Researcher: The target is the MSP domain of Arabidopsis thaliana vesicle-associated protein 2-1: LISIQPDELKFLFELEKQSYCDLKVANKTENYVAFKVKTTSPKKYFVRPNTGVIQPWDSCIIRVTLQAQREYPPDMQCKDKFLLQSTIVPPHTDVDELPQDTFTKDSGKTLTECKLKVSYI

The starting minibinder is: SFLFNFAMGMFRLEARKRGNPEAYEGVIERVRNRLRENLPKFRRLSDVISVIMDLIEEIKNEISEDQLDFMESVVLELGETEQEIEANQ

Structure prediction before any mutation:
Amino acid sequence: LISIQPDELKFLFELEKQSYCDLKVANKTENYVAFKVKTTSPKKYFVRPNTGVIQPWDSCIIRVTLQAQREYPPDMQCKDKFLLQSTIVPPHTDVDELPQDTFTKDSGKTLTECKLKVSYI
Amino acid sequence: SFLFNFAMGMFRLEARKRGNPEAYEGVIERVRNRLRENLPKFRRLSDVISVIMDLIEEIKNEISEDQLDFMESVVLELGETEQEIEANQ
Repeated sequence: LISIQPDELKFLFELEKQSYCDLKVANKTENYVAFKVKTTSPKKYFVRPNTGVIQPWDSCIIRVTLQAQREYPPDMQCKDKFLLQSTIVPPHTDVDELPQDTFTKDSGKTLTECKLKVSYI
Repeated sequence: SFLFNFAMGMFRLEARKRGNPEAYEGVIERVRNRLRENLPKFRRLSDVISVIMDLIEEIKNEISEDQLDFMESVVLELGETEQEIEANQ
């Protein structure tokens, strides 16, 4: 449905400093595709945009910012998870018009999910 | 505590959505016990999420991939809820 480059998030980790990764999300279909980014640690990351609609064959850049941290994680290991969800939506759907259940796992909707690995460098 | 009950409700709801809630009873019990041990520490939803993520890291090699996905999915939904609460403040 979509492709993601890169398929993992590598953050340069320095105490008291922000870091970011840019993800290119490309719609590989003739349909309008909505996406949402979820994380297990929403206070540590700022994701912009975290929800959007991509026109057929178009792409979007998502910036994921790691907020400044005051401590190193144990063993410099990141345990946070990110999930990119995507689904086909009607033509010309605006992100403001997405139903609340757009990204739920209903039996009647195709929901594509991509788990992103996170590492600190 | 409201945070405890809310989190446990989310786990039970996800188990029902997956159509086989008995498959997840073991990990749900692990979550319940861990959250009960930490009740005095909970002031916001992010505290609950942190405790659950620690549990996941402790047991990820003891549970199935489906059970791990189940737990992570619920934490992802809890993260969405916290983000919505923060946006409304």

Modeller: Every structure and every effect on binding here is a computational prediction, not a measurement.

Researcher: Could G79→A with E82→A, both in the binder's helix 4, weaken the interaction?

Modeller: Unlikely; predicted binding stays similar, and the start remains the parent. G79 only grazes the target's T39 and P42, whereas alanine rests against its T40 and P42. A82 gives up a salt bridge to target K43. The gain and loss may cancel.

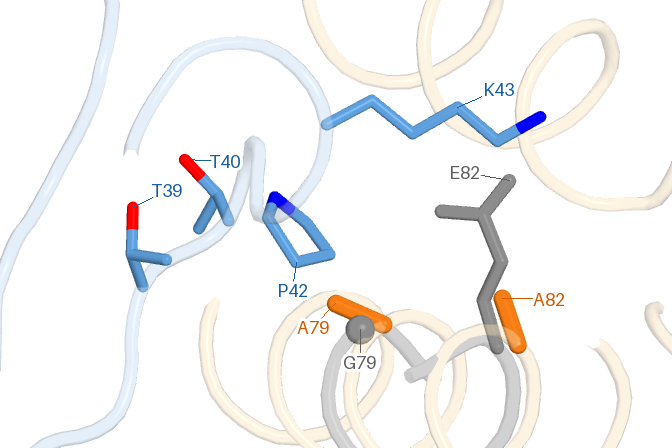
G79→A and E82→A beside target T39, T40, P42 and K43, with old side chains gray, new ones orange and target residues blue. In every panel, a dashed line is a polar contact in that particular model; some don't hold up in repeat predictions, and the text doesn't count them.

Researcher: Is the effect of E57→Q, G79→M and Q83→S on affinity positive, negative or null?

Modeller: Negative, by prediction, so the parent stays. In the parent, E57 on helix 3 lies against target K79, and Q83 on helix 4 against target P42. The mutant has no reliable modelled pose, so its contacts cannot explain the drop.

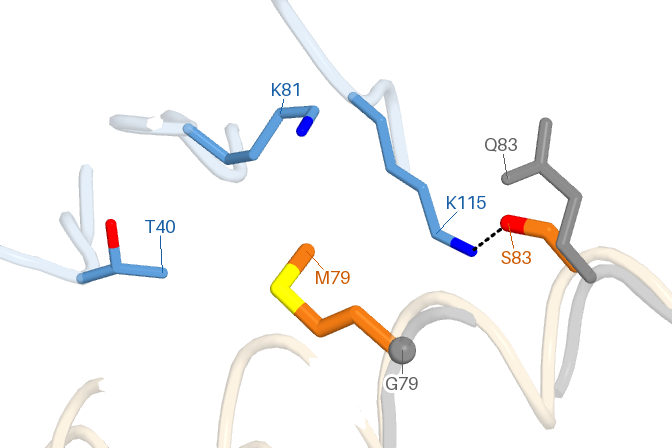
G79→M and Q83→S, with the old binder laid onto the new pose and target T40, K81 and K115 drawn.

Researcher: Would E80→D in helix 4 help or hurt?

Modeller: It should help greatly, and this becomes the parent. Either acid forms a salt bridge with target K36 and lies against target K38. Aspartate is one methylene shorter, which may seat the helix more snugly: binder L76 now reaches target K81, and binder E77 settles against K38.

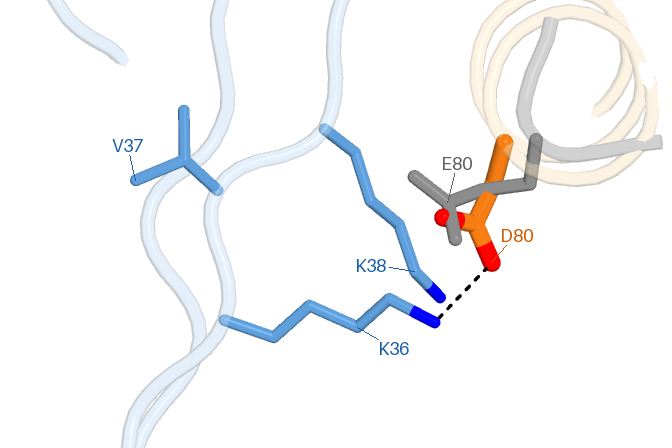
E80→D beside target K36, V37 and K38.

Researcher: How do you rate I49→Y, D54→F and G79→M together?

Modeller: Very harmful to predicted binding; none is kept. In the parent's helix 3, I49 skims target T40 and D54 pairs with target K79, a salt bridge phenylalanine cannot make. The larger side chains may also crowd the interface, but the mutant's placement is too uncertain to tell.

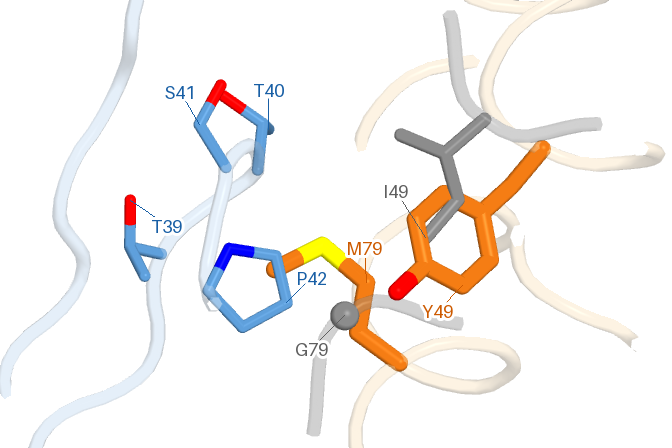
G79→M and I49→Y near target T39, T40, S41 and P42.

Researcher: Would a mutant with only G79→H outcompete the parent?

Modeller: No, it is predicted to lose badly, and the parent stands. No dependable pose emerges. Glycine sits beside the target's T39 and P42, and I infer that space is tight: the alanine mutant holds level, while histidine and both methionine mutants fall behind.

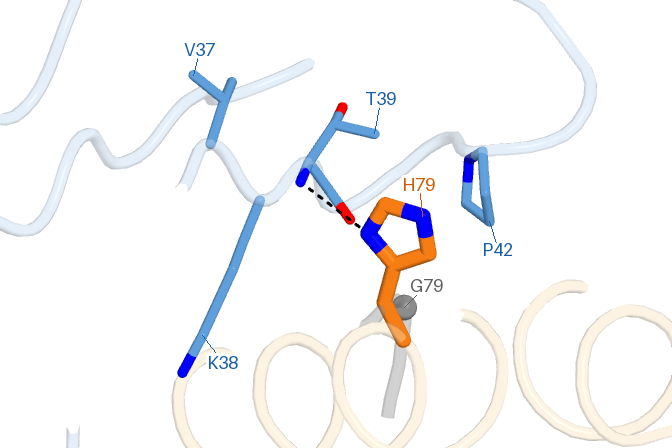
G79→H near target V37, K38, T39 and P42.

Researcher: Could S50→E with V75→A weaken the interaction?

Modeller: Unlikely; they are expected to strengthen it, and both carry forward. On helix 3, S50 has no lasting contact, while glutamate brings a complementary charge just within reach of target K79. On helix 4, alanine mostly withdraws from target T40, and binder I49 now packs there. Either substitution could be responsible.

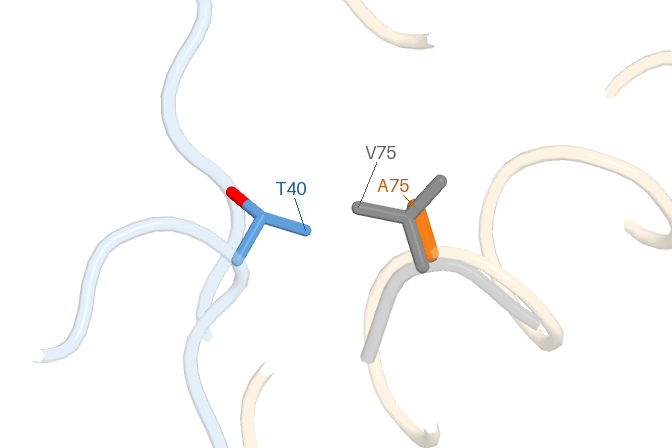
V75→A beside target T40.

Researcher: Is K17→R in helix 1 positive, negative or null for affinity?

Modeller: Slightly positive in the prediction, so it joins the parent. Lysine hardly reaches target D106, whereas arginine's broader tip lies against both K105 and D106 of the target. Repulsion from K105 may limit the benefit.

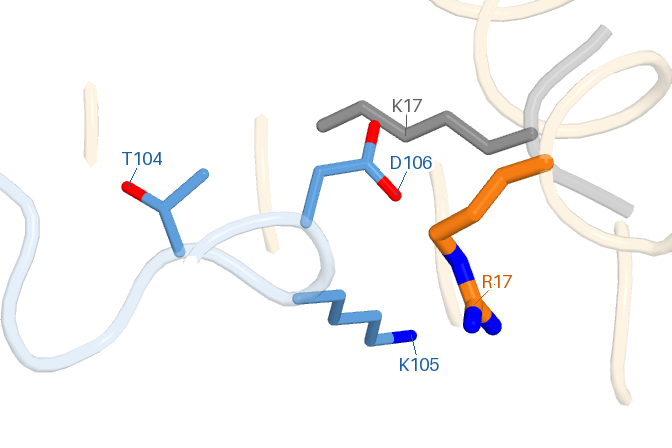
K17→R beside target T104, K105 and D106.

Researcher: Would R44→E with D80→E help or hurt?

Modeller: Neither, really, as modelled; the parent is unchanged. In a binder loop, E44 replaces a like charge near target K43 with a salt bridge. E80 still pairs with target K36, but binder E14 and E84 lose their bridges to target K105 and K36, and binder E77 eases off target K38. A gain at 44 may offset the cost of lengthening 80.

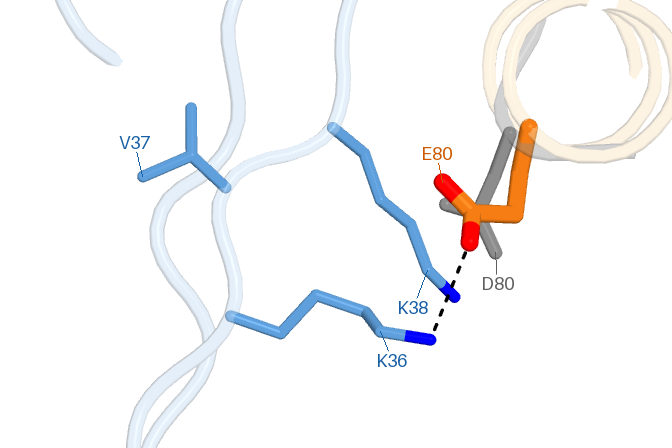
D80→E beside target K36, V37 and K38.

Researcher: How do you rate R17→H with A75→Q?

Modeller: Strongly harmful to computed binding, so both are dropped. Histidine retains only faint contact with the target's K105 and D106. Glutamine presses on target T40, while binder I49 loses its packing there and binder M53 leaves target K79 and K81. Bulk at 75 may displace helix 3, though histidine could share the blame.

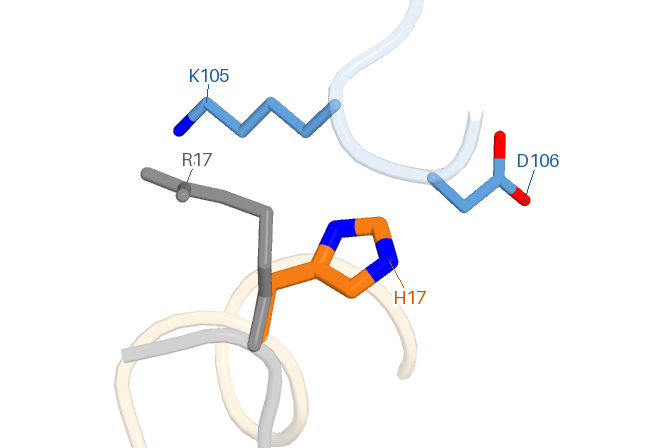
R17→H beside target K105 and D106.

Researcher: Would D69→W with E86→Q, at opposite ends of helix 4, outcompete the parent?

Modeller: Plausibly not; they are predicted to be evenly matched, and the parent stays. Tryptophan trades a salt bridge with target K115 for packing against that lysine and target L83. Glutamine loses the bridge to target K43, only brushing it and neighbouring P42. New packing may compensate for the lost charge pairs.

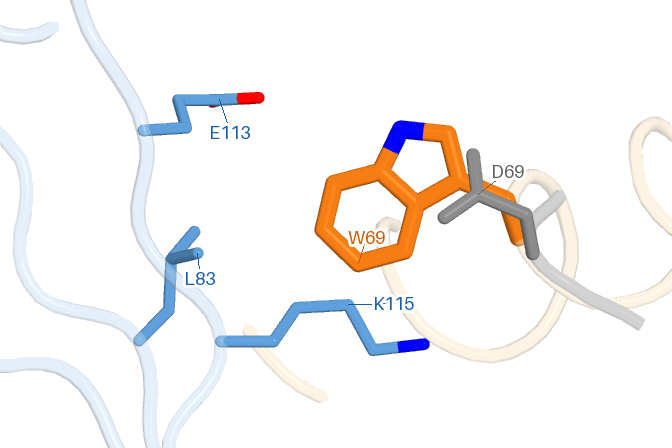
D69→W near target L83, E113 and K115.

Researcher: Could R44→E with E84→Q weaken the interaction?

Modeller: Unlikely; predicted binding improves slightly, and both are kept. E44 again turns repulsion from target K43 into a salt bridge. Q84 in helix 4 gives up its bridge to target K36, and binder E14 loses one to target K105. The charge reversal is the likelier benefit, but it is never tested alone.

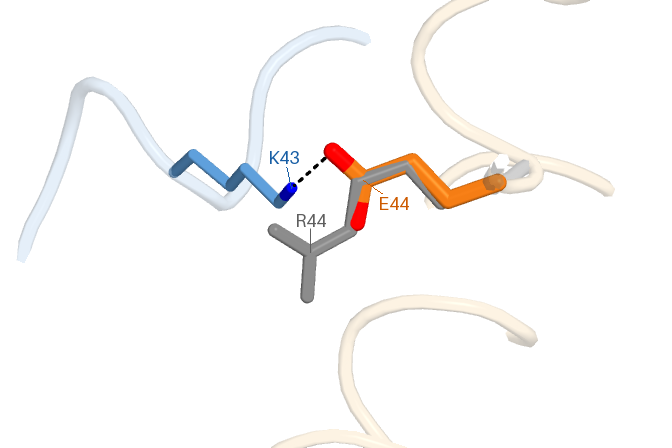
R44→E beside target K43.

Researcher: Is the effect of S46→T, E82→A and Q83→A positive, negative or null?

Modeller: Slightly positive for computed affinity, making this the parent. T46 on helix 3 rests against target K43, as serine does, and A83 keeps the contact with target P42. A82 loses its bridge to K43 and most of its contact with P42. These contacts don't explain the gain; alanine's preference for helices might contribute.

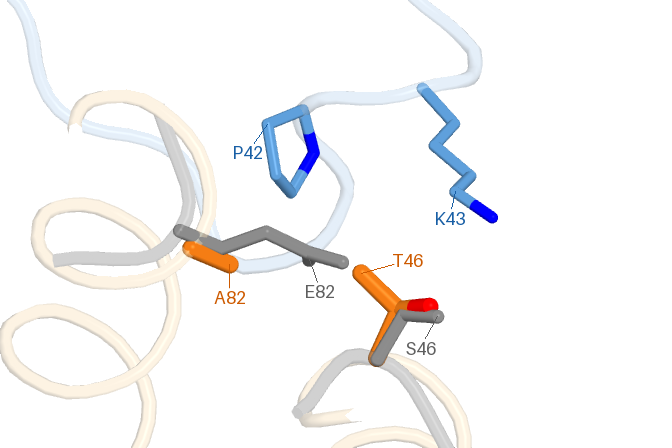
S46→T and E82→A beside target P42 and K43.

Researcher: Would L76→F with A83→M, both in helix 4, help or hurt?

Modeller: Neither, by prediction, so the parent remains. Leucine already nestles among the target's K38, T39, T40, K81, F82 and L83; phenylalanine adds only target K115. Methionine meets target P42 just as alanine does. The extra bulk seems tolerated but unnecessary.

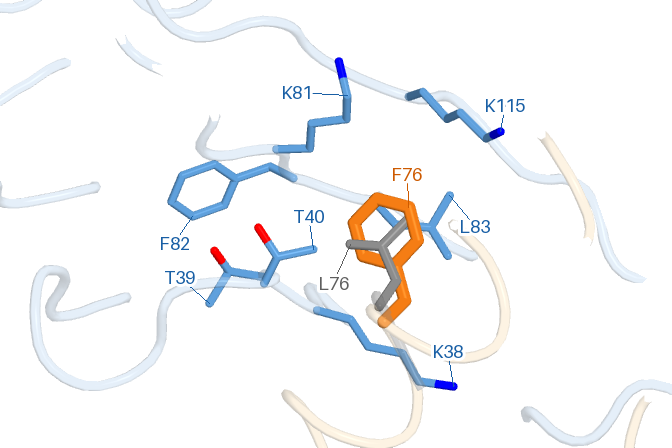
L76→F among target K38, T39, T40, K81, F82, L83 and K115.

Researcher: Would R17→Y with A75→H outcompete the parent?

Modeller: No, it is expected to lose by a wide margin, and neither is kept. Tyrosine stays against target K105, without arginine's like charge. Histidine occupies target T40, where binder I49 and M53 lose their packing, and binder E50 loses its bridge to target K79. This again suggests crowding at 75, although 17 also changes both times.

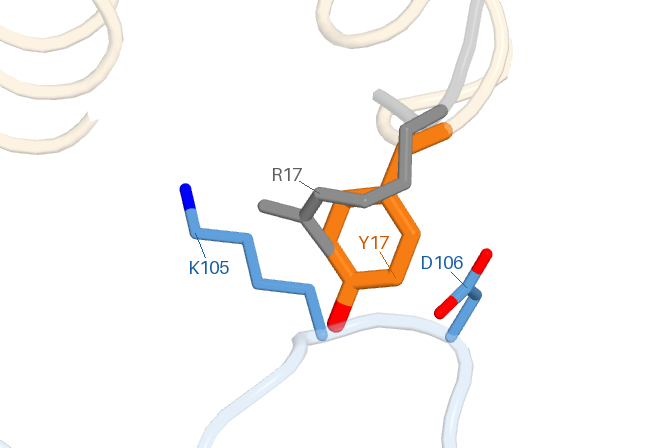
R17→Y beside target K105 and D106.

Researcher: Which design ranks highest overall?

Modeller: The one carrying K17→R, R44→E, S46→T, S50→E, V75→A, E80→D, E82→A, Q83→A and E84→Q. Its interface is confidently modelled, and its predicted binding is far better than the start's.

Its sequence is: SFLFNFAMGMFRLEARRRGNPEAYEGVIERVRNRLRENLPKFRELTDVIEVIMDLIEEIKNEISEDQLDFMESVALELGDTAAQIEANQ

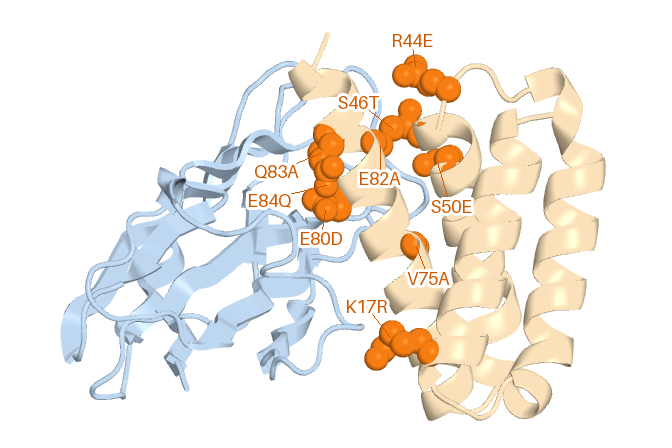
The whole final complex, with the target pale blue, the binder pale orange and side chains that differ from the start as orange spheres.

Researcher: What does this target want from a binder?

Modeller: The predictions favor a hydrophobic centre ringed by acids that meet the target's lysines. Binder I49, M53 and L76 gather around target T40. Around them, binder E44 pairs with target K43, E50 and D54 with target K79, D69 and E72 with target K115, and E77 with target K38. The clearest single gain is the short aspartate at binder position 80, facing target K36, and arginine at 17 adds a little. Not every acid is needed: those at binder positions 69, 82, 84 and 86 appear replaceable.

The predictions also favor small residues where helix 4 passes the target's T39, T40 and P42: alanine at binder position 75, and glycine or perhaps alanine at 79. Avoid large side chains at both, with the evidence firmer at 79.